Q: How can a small helical binder cover a site where greasy side chains on strands lie between loops rich in acidic residues? The target is the copper resistance protein NlpE from Psychroflexus.

Target sequence: MKNILMFILVATLLSSCTKTKKQEQKEEKQEKQEEVIDNHTSQISLDWAGTYQGVIPCADCPGIEMTVKLSEDQSIEIKSVYQDKDTEFIEDSEFEWLDDGLRIYSEVDKQKYYFKIEENQIVFLDQEGNKIDSDLNYTLKKQTNEN

Starting minibinder: DEEEEIELLLDIFDRAIKEIERKIKEEEKKDGGGGSSEQVQILKDQLKKMQKAMFMIYLAYPEYLERYIKERQ

A model of the two together, with the target as the first chain:
Amino acid sequence: MKNILMFILVATLLSSCTKTKKQEQKEEKQEKQEEVIDNHTSQISLDWAGTYQGVIPCADCPGIEMTVKLSEDQSIEIKSVYQDKDTEFIEDSEFEWLDDGLRIYSEVDKQKYYFKIEENQIVFLDQEGNKIDSDLNYTLKKQTNEN
Amino acid sequence: DEEEEIELLLDIFDRAIKEIERKIKEEEKKDGGGGSSEQVQILKDQLKKMQKAMFMIYLAYPEYLERYIKERQ
Repeated sequence: MKNILMFILVATLLSSCTKTKKQEQKEEKQEKQEEVIDNHTSQISLDWAGTYQGVIPCADCPGIEMTVKLSEDQSIEIKSVYQDKDTEFIEDSEFEWLDDGLRIYSEVDKQKYYFKIEENQIVFLDQEGNKIDSDLNYTLKKQTNEN
Repeated sequence: DEEEEIELLLDIFDRAIKEIERKIKEEEKKDGGGGSSEQVQILKDQLKKMQKAMFMIYLAYPEYLERYIKERQ
């Protein structure tokens, strides 16, 4: 019964997918950009921890008031308030730095968030982690502690 | 084509969200319906899922969001 061996191999593959999520990101960093990006990374050079706020595009409302808090322990809180609606989301998760040290990634309930971390602001990225080329606003400004 | 499909998808989500919001308001206005509170929560959960999905679609197709908003105005 040679077909039984094929079923065993398939079952083991399914089991390993559930436990190795964290290790997919390590492969990409060895190619060619290690020395330049590491010297100018947001992770190392910027005061990135803090609260960021702005209004981003909304198709069914005037805008989404987004508040994103990045903490030094790499926790992230995302609050979304849809203008003129009774809808509010508060999501808590953890984020990871991408290998370039410029972008972060967070997954909450299978929803993916990518941000570019810049001086005194963060920028929403698309679902592939790339810059959004649009006239609409995708930038959240870092908030100060003063009233 | 791709543009037409994305615009249709966005319109479908917009209409669905509005219909769910309308149903929530109707359920909240009913006097005493015993399943009214449970039904409202089911609808609110559906609404949240639809809005998150629509938001993620816009992150994947932001140029089409810009066009869709301009055409709606």

A: It has to bury nonpolar surface while accommodating nearby charges, and it does so mainly with its second and third helices. All structures and outcomes here are computed predictions about the interface, not measurements.

Q: What does D31V/A60D do?

A: It gives a large predicted gain and becomes the reference, the design that further mutations build on and are compared with. On helix 2, A60 only rested against target Q127, whereas aspartate hydrogen-bonds to its side chain and backbone, despite the nearby negative charge of target D126. Binder position 31 has no lasting contact either way, so A60D is the likelier cause, though it is not isolated.

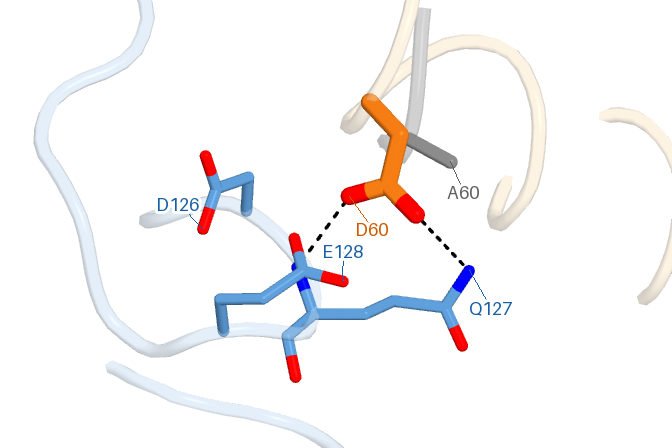
A60D beside target D126, Q127 and E128, with the old side chain gray, the new one orange and target residues blue. In every panel, a dashed line is a polar contact in that particular model; some don't hold up in repeat predictions, and the text doesn't count them.

Q: And F55I/D60W?

A: A large loss is predicted. On helix 2, F55 touches target I56, I64 and F124, while the smaller isoleucine reaches only I64. Tryptophan stays against target Q127 without the hydrogen bonds, and the binder shifts. Either mutation could be responsible.

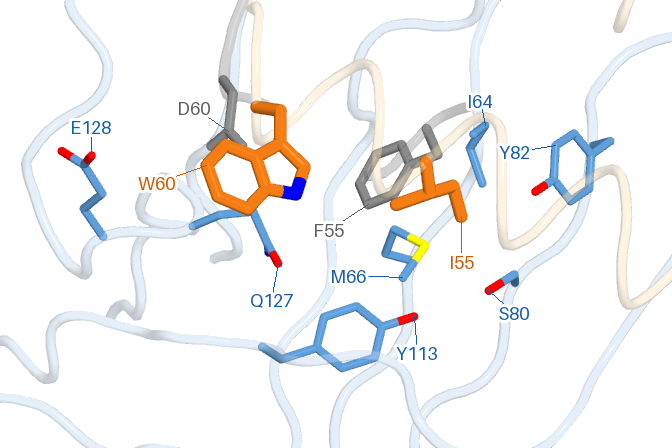
F55I/D60W with target I64, Y113 and Q127.

Q: What about E66G/R72F, on helix 3?

A: The pair is predicted to be very harmful. Glycine gives up hydrogen bonds to target S134 and D135, along with packing against L136. Phenylalanine trades arginine's bonds to the backbone of target C58, A59 and C61 for contact with target D60. Their effects cannot be separated here.

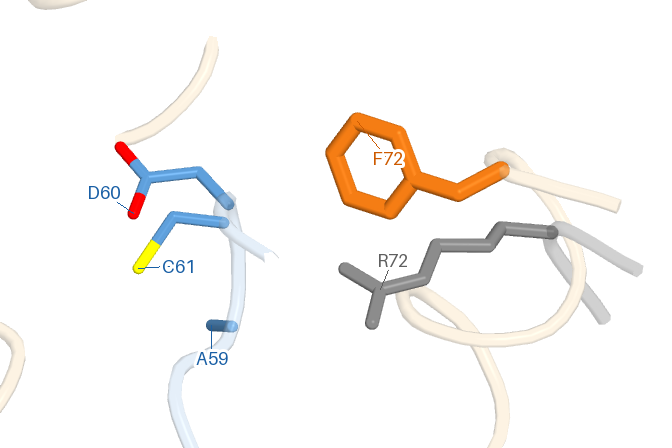
R72F near target A59, D60 and C61, with the old binder laid onto the new pose.

Q: How does D60V/P62M fare?

A: It brings a large predicted loss, with no reliable placement of the binder. Valine's side chain cannot hydrogen-bond to target Q127, and methionine replaces a rigid helix 3 proline that touches target I132. Both are plausible costs, but the new contacts are unknown.

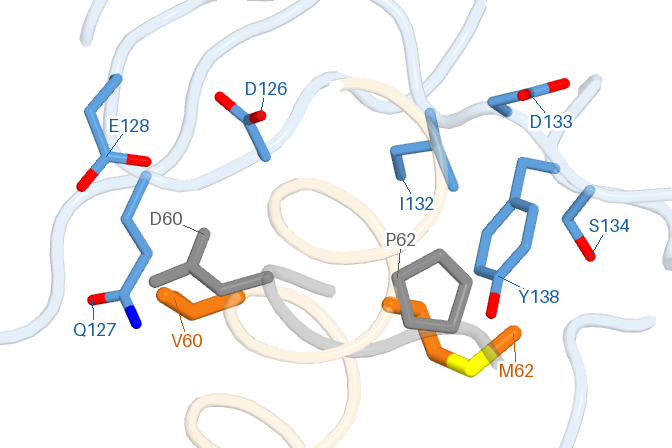
D60V/P62M laid onto the earlier design's pose, near target Q127 and I132.

Q: What happens with L59E?

A: This mutation alone causes a large predicted loss. The helix 2 leucine nestles against target F124, I132 and Y138, and with glutamate the binding arrangement becomes uncertain. Burying a charge among these hydrophobic side chains is probably too costly.

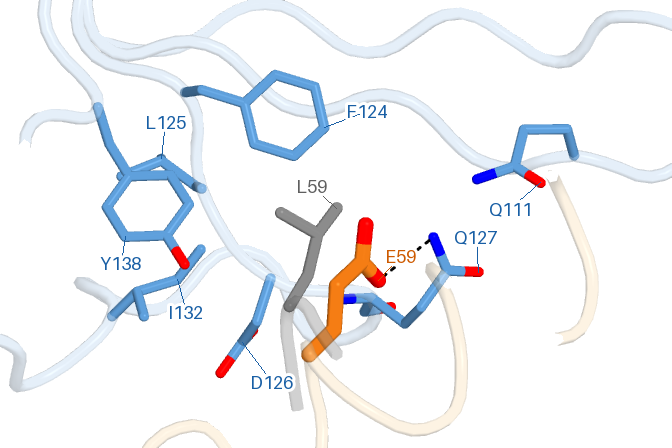
L59E with target F124, I132 and Y138.

Q: And K48R/L65A?

A: That design is predicted to be harmful. On helix 2, arginine lies against target F89 just as lysine did. On helix 3, alanine loses leucine's contacts with target P57, A59 and L136, which suggests that the missing bulk is the problem.

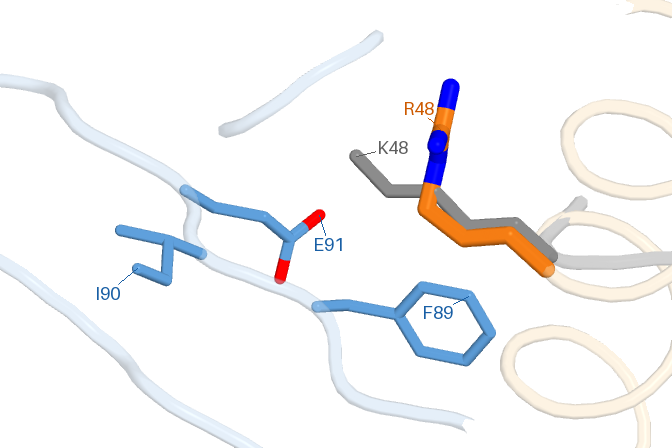
K48R beside target F89, I90 and E91.

Q: What comes of F55L/D60E/R72Y?

A: A large predicted loss. Leucine only grazes target I56 and Y113, and tyrosine finds no stable partner. Glutamate keeps the charge but loses the hydrogen bonds to target Q127, so aspartate's shorter length may matter, though all three mutations are suspects.

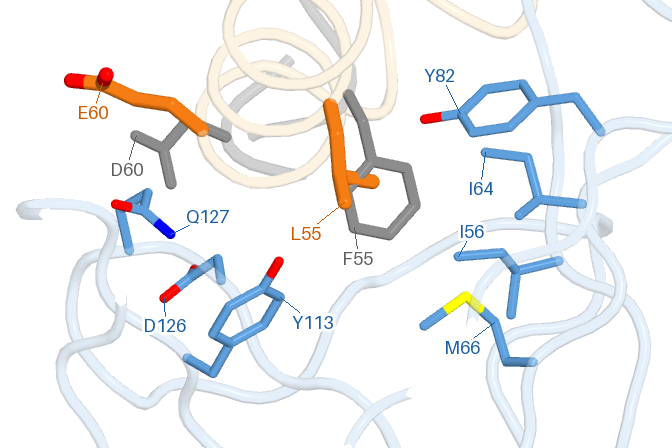
F55L and D60E with target I56, Y113 and Q127.

Q: How about A53G/D60L?

A: It is predicted to be very harmful. Leucine touches target Q127 without hydrogen bonding, and binder M56 loses its contacts with target Q111 and Y113. Binder A53 only brushed Q111, but glycine may also loosen helix 2.

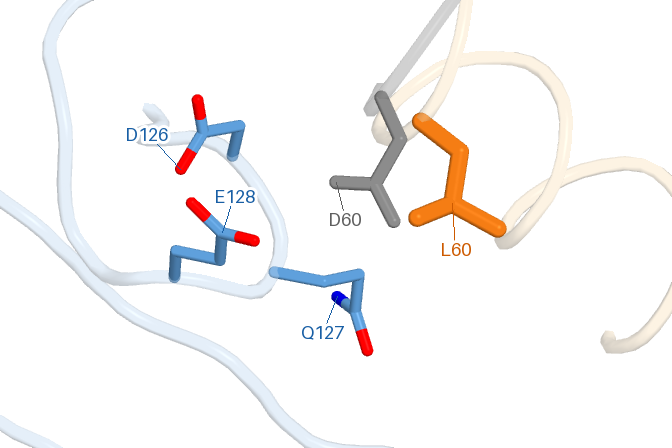
D60L near target D126, Q127 and E128.

Q: What does M56F do?

A: It yields a predicted gain and becomes the reference. Like methionine, this helix 2 phenylalanine touches target Q111, Y113 and Q127, and its backbone still bonds to Q127. With no new partners, the explanation may be that a flat, rigid ring fits this surface better.

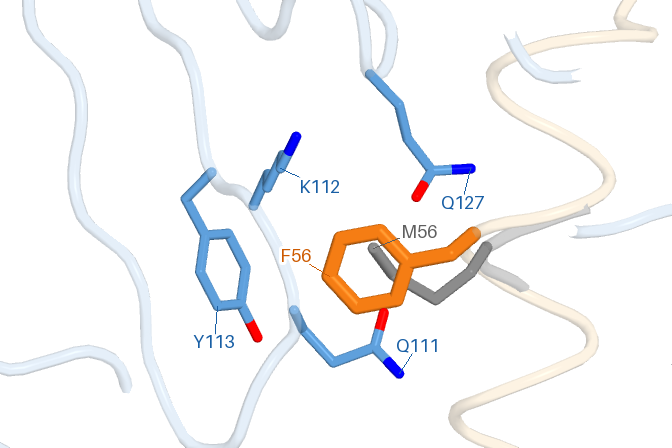
M56F among target Q111, Y113 and Q127, with the old binder laid onto the new pose.

Q: And I57V/P62E/R72E?

A: The prediction is a large loss. Binder E62 exchanges proline's contact with target I132 for hydrogen bonds to target S134 and Y138, while binder positions 57 and 72 lose touch with the target. The whole binder shifts, so blame is hard to assign.

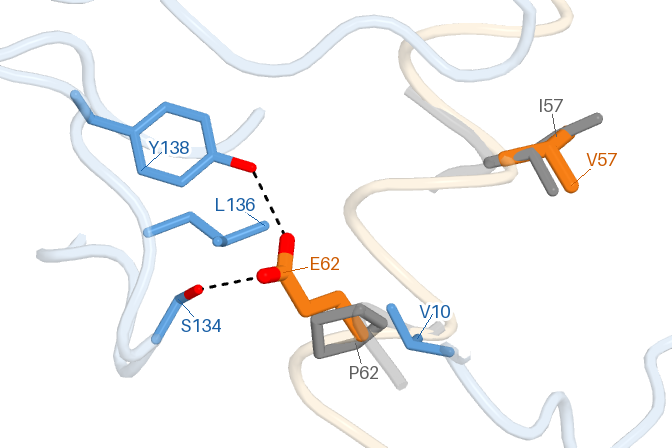
P62E and I57V with target S134, L136 and Y138, the old binder laid onto the new pose.

Q: What about F13I/M54R/E66K?

A: It is predicted to be helpful, and all three mutations enter the reference. On helix 2, arginine keeps methionine's contacts with target A59 and D60 and adds a salt bridge to that aspartate. On helix 3, lysine replaces glutamate's hydrogen bonds with a salt bridge to target D135 while still touching L136. Binder position 13 has no steady contact. Matching the acidic loops probably helps, but no single mutation can be credited.

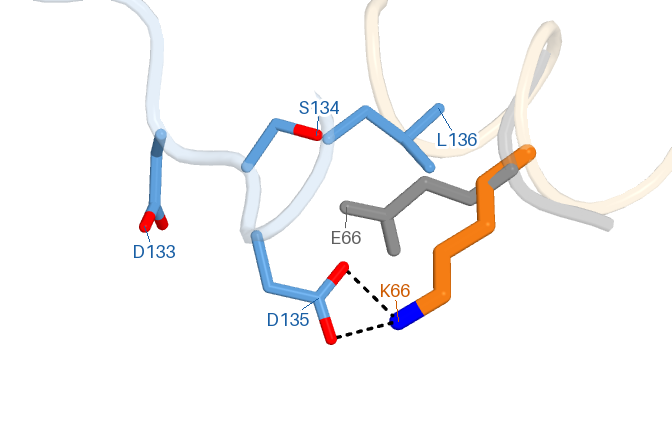
E66K beside target S134, D135 and L136.

Q: How does L9I/Q46I fare?

A: It is predicted to be harmless, with no gain, so the reference stays. Position 9 on helix 1 loses an apparently dispensable contact with target V10. Position 46 on helix 2 engages the target in neither form.

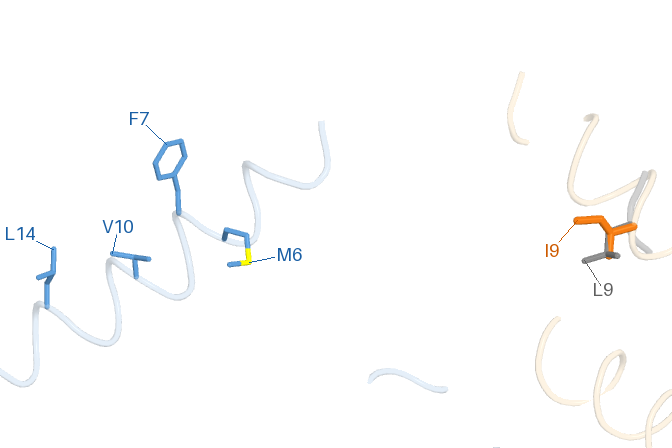
L9I near target M6, F7, V10 and L14.

Q: And Q51L?

A: Essentially no change is predicted, and it is not kept. Leucine lies against target Y82 and F89 as glutamine did, suggesting that this helix 2 position can pack without an amide.

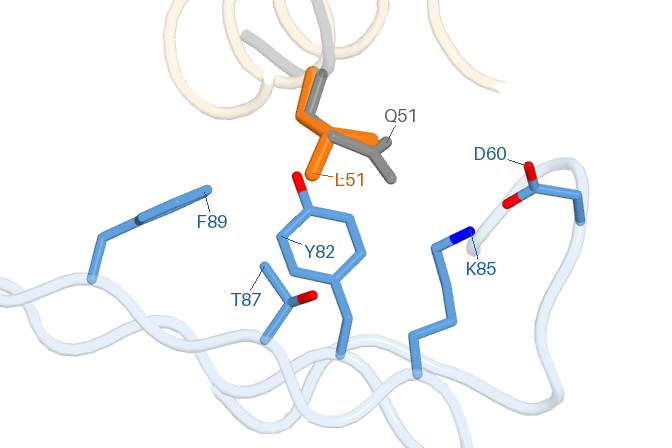
Q51L with target Y82, T87 and F89.

Q: What does K48R do by itself?

A: It is predicted to be neutral and is not carried forward. Arginine keeps the contact with target F89 and adds a salt bridge to target D109, to no evident benefit. That points toward L65A as the cause of the earlier loss, although the reference has since changed.

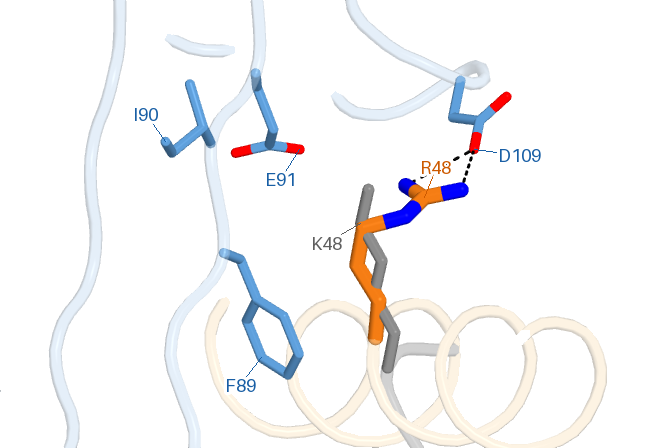
K48R with target F89, E91 and D109.

Q: What about R72N?

A: It is predicted to be harmless, leaving the reference in place. Asparagine loses arginine's hydrogen bonds to the backbone of target C58, A59 and C61. Those bonds therefore seem dispensable, and their removal is a weak explanation for the earlier losses involving this position.

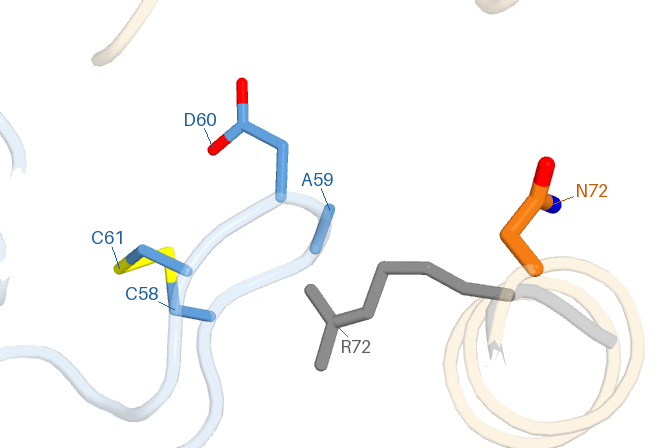
R72N beside target C58, A59, D60 and C61.

Q: And E21K/Y68I?

A: This is a predicted loss. On helix 1, position 21 swaps a salt bridge with target K85 for one with target D60, removing a like-charge pairing. On helix 3, isoleucine scarcely reaches target A59, where tyrosine rested. The cost may lie in that packing or in the lost K85 bridge.

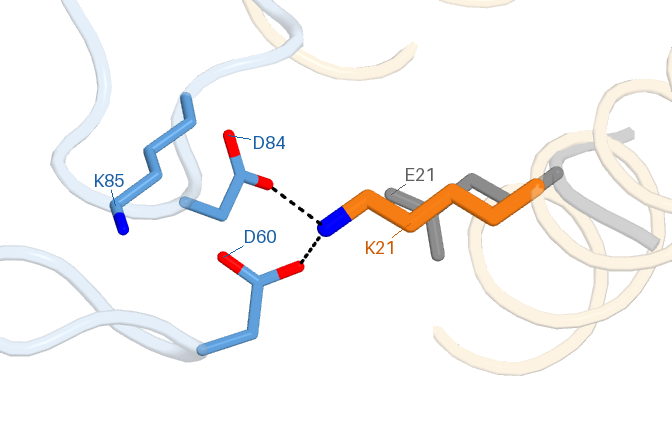
E21K near target D60, D84 and K85.

Q: What happens with A53Y/R72W?

A: A large loss is predicted. Tyrosine, like alanine, only skims target Q111. Tryptophan drops arginine's hydrogen bonds and lies against target D60, C61 and P62. Since asparagine sheds those bonds harmlessly, added bulk at either position may be responsible, but the contacts do not settle it.

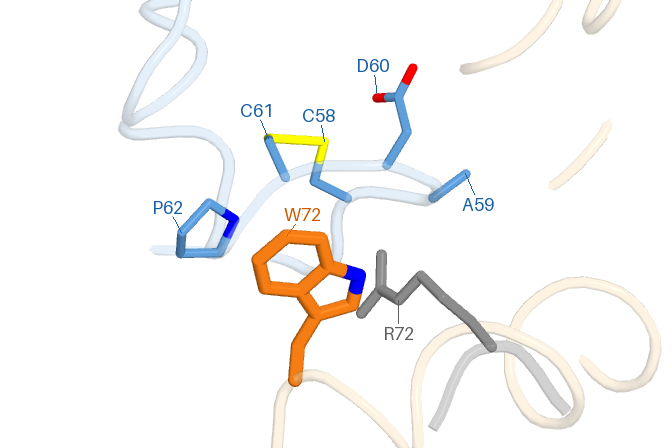
R72W near target D60, C61 and P62, with the old binder laid onto the new pose.

Q: Which design is best overall?

A: The one carrying F13I/D31V/M54R/M56F/A60D/E66K, a large predicted gain over the start with a confidently modelled interface.

Its sequence: DEEEEIELLLDIIDRAIKEIERKIKEEEKKVGGGGSSEQVQILKDQLKKMQKARFFIYLDYPEYLKRYIKERQ

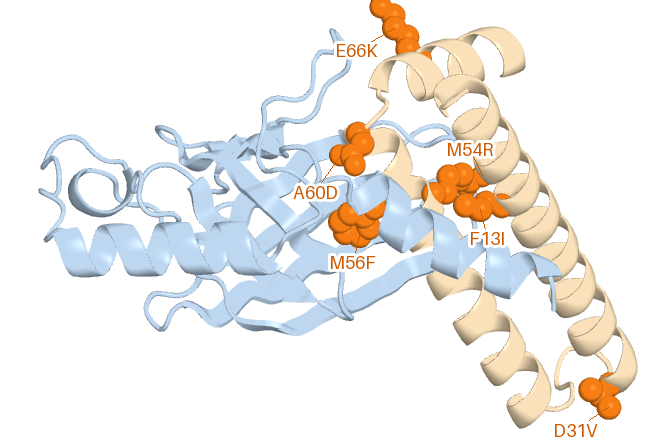
The whole final complex, with the target pale blue, the binder pale orange and side chains that differ from the start as orange spheres.

Q: So what does this target want from a binder?

A: The predictions favor a hydrophobic center on helix 2: F55 against target I56, I64 and F124, F56 against Q111 and Y113, and L59 against I132 and Y138. Beside it, they favor aspartate at binder position 60, hydrogen-bonding to target Q127. Positive side chains at binder 54 and 66 appear to suit target D60 and D135, and binder P62, L65 and Y68 seem worth keeping for packing. Apart from positions 56 and 59, these preferences rest on combined mutations.

The predictions disfavor a negative charge at binder 59, and designs that shrink 55 or 65, replace the aspartate at 60 or put an aromatic ring at 72, though each of those last changes comes with others. Binder positions 48, 51 and 72 tolerate arginine, leucine and asparagine respectively, so a salt bridge gained or a hydrogen bond lost need not change predicted binding.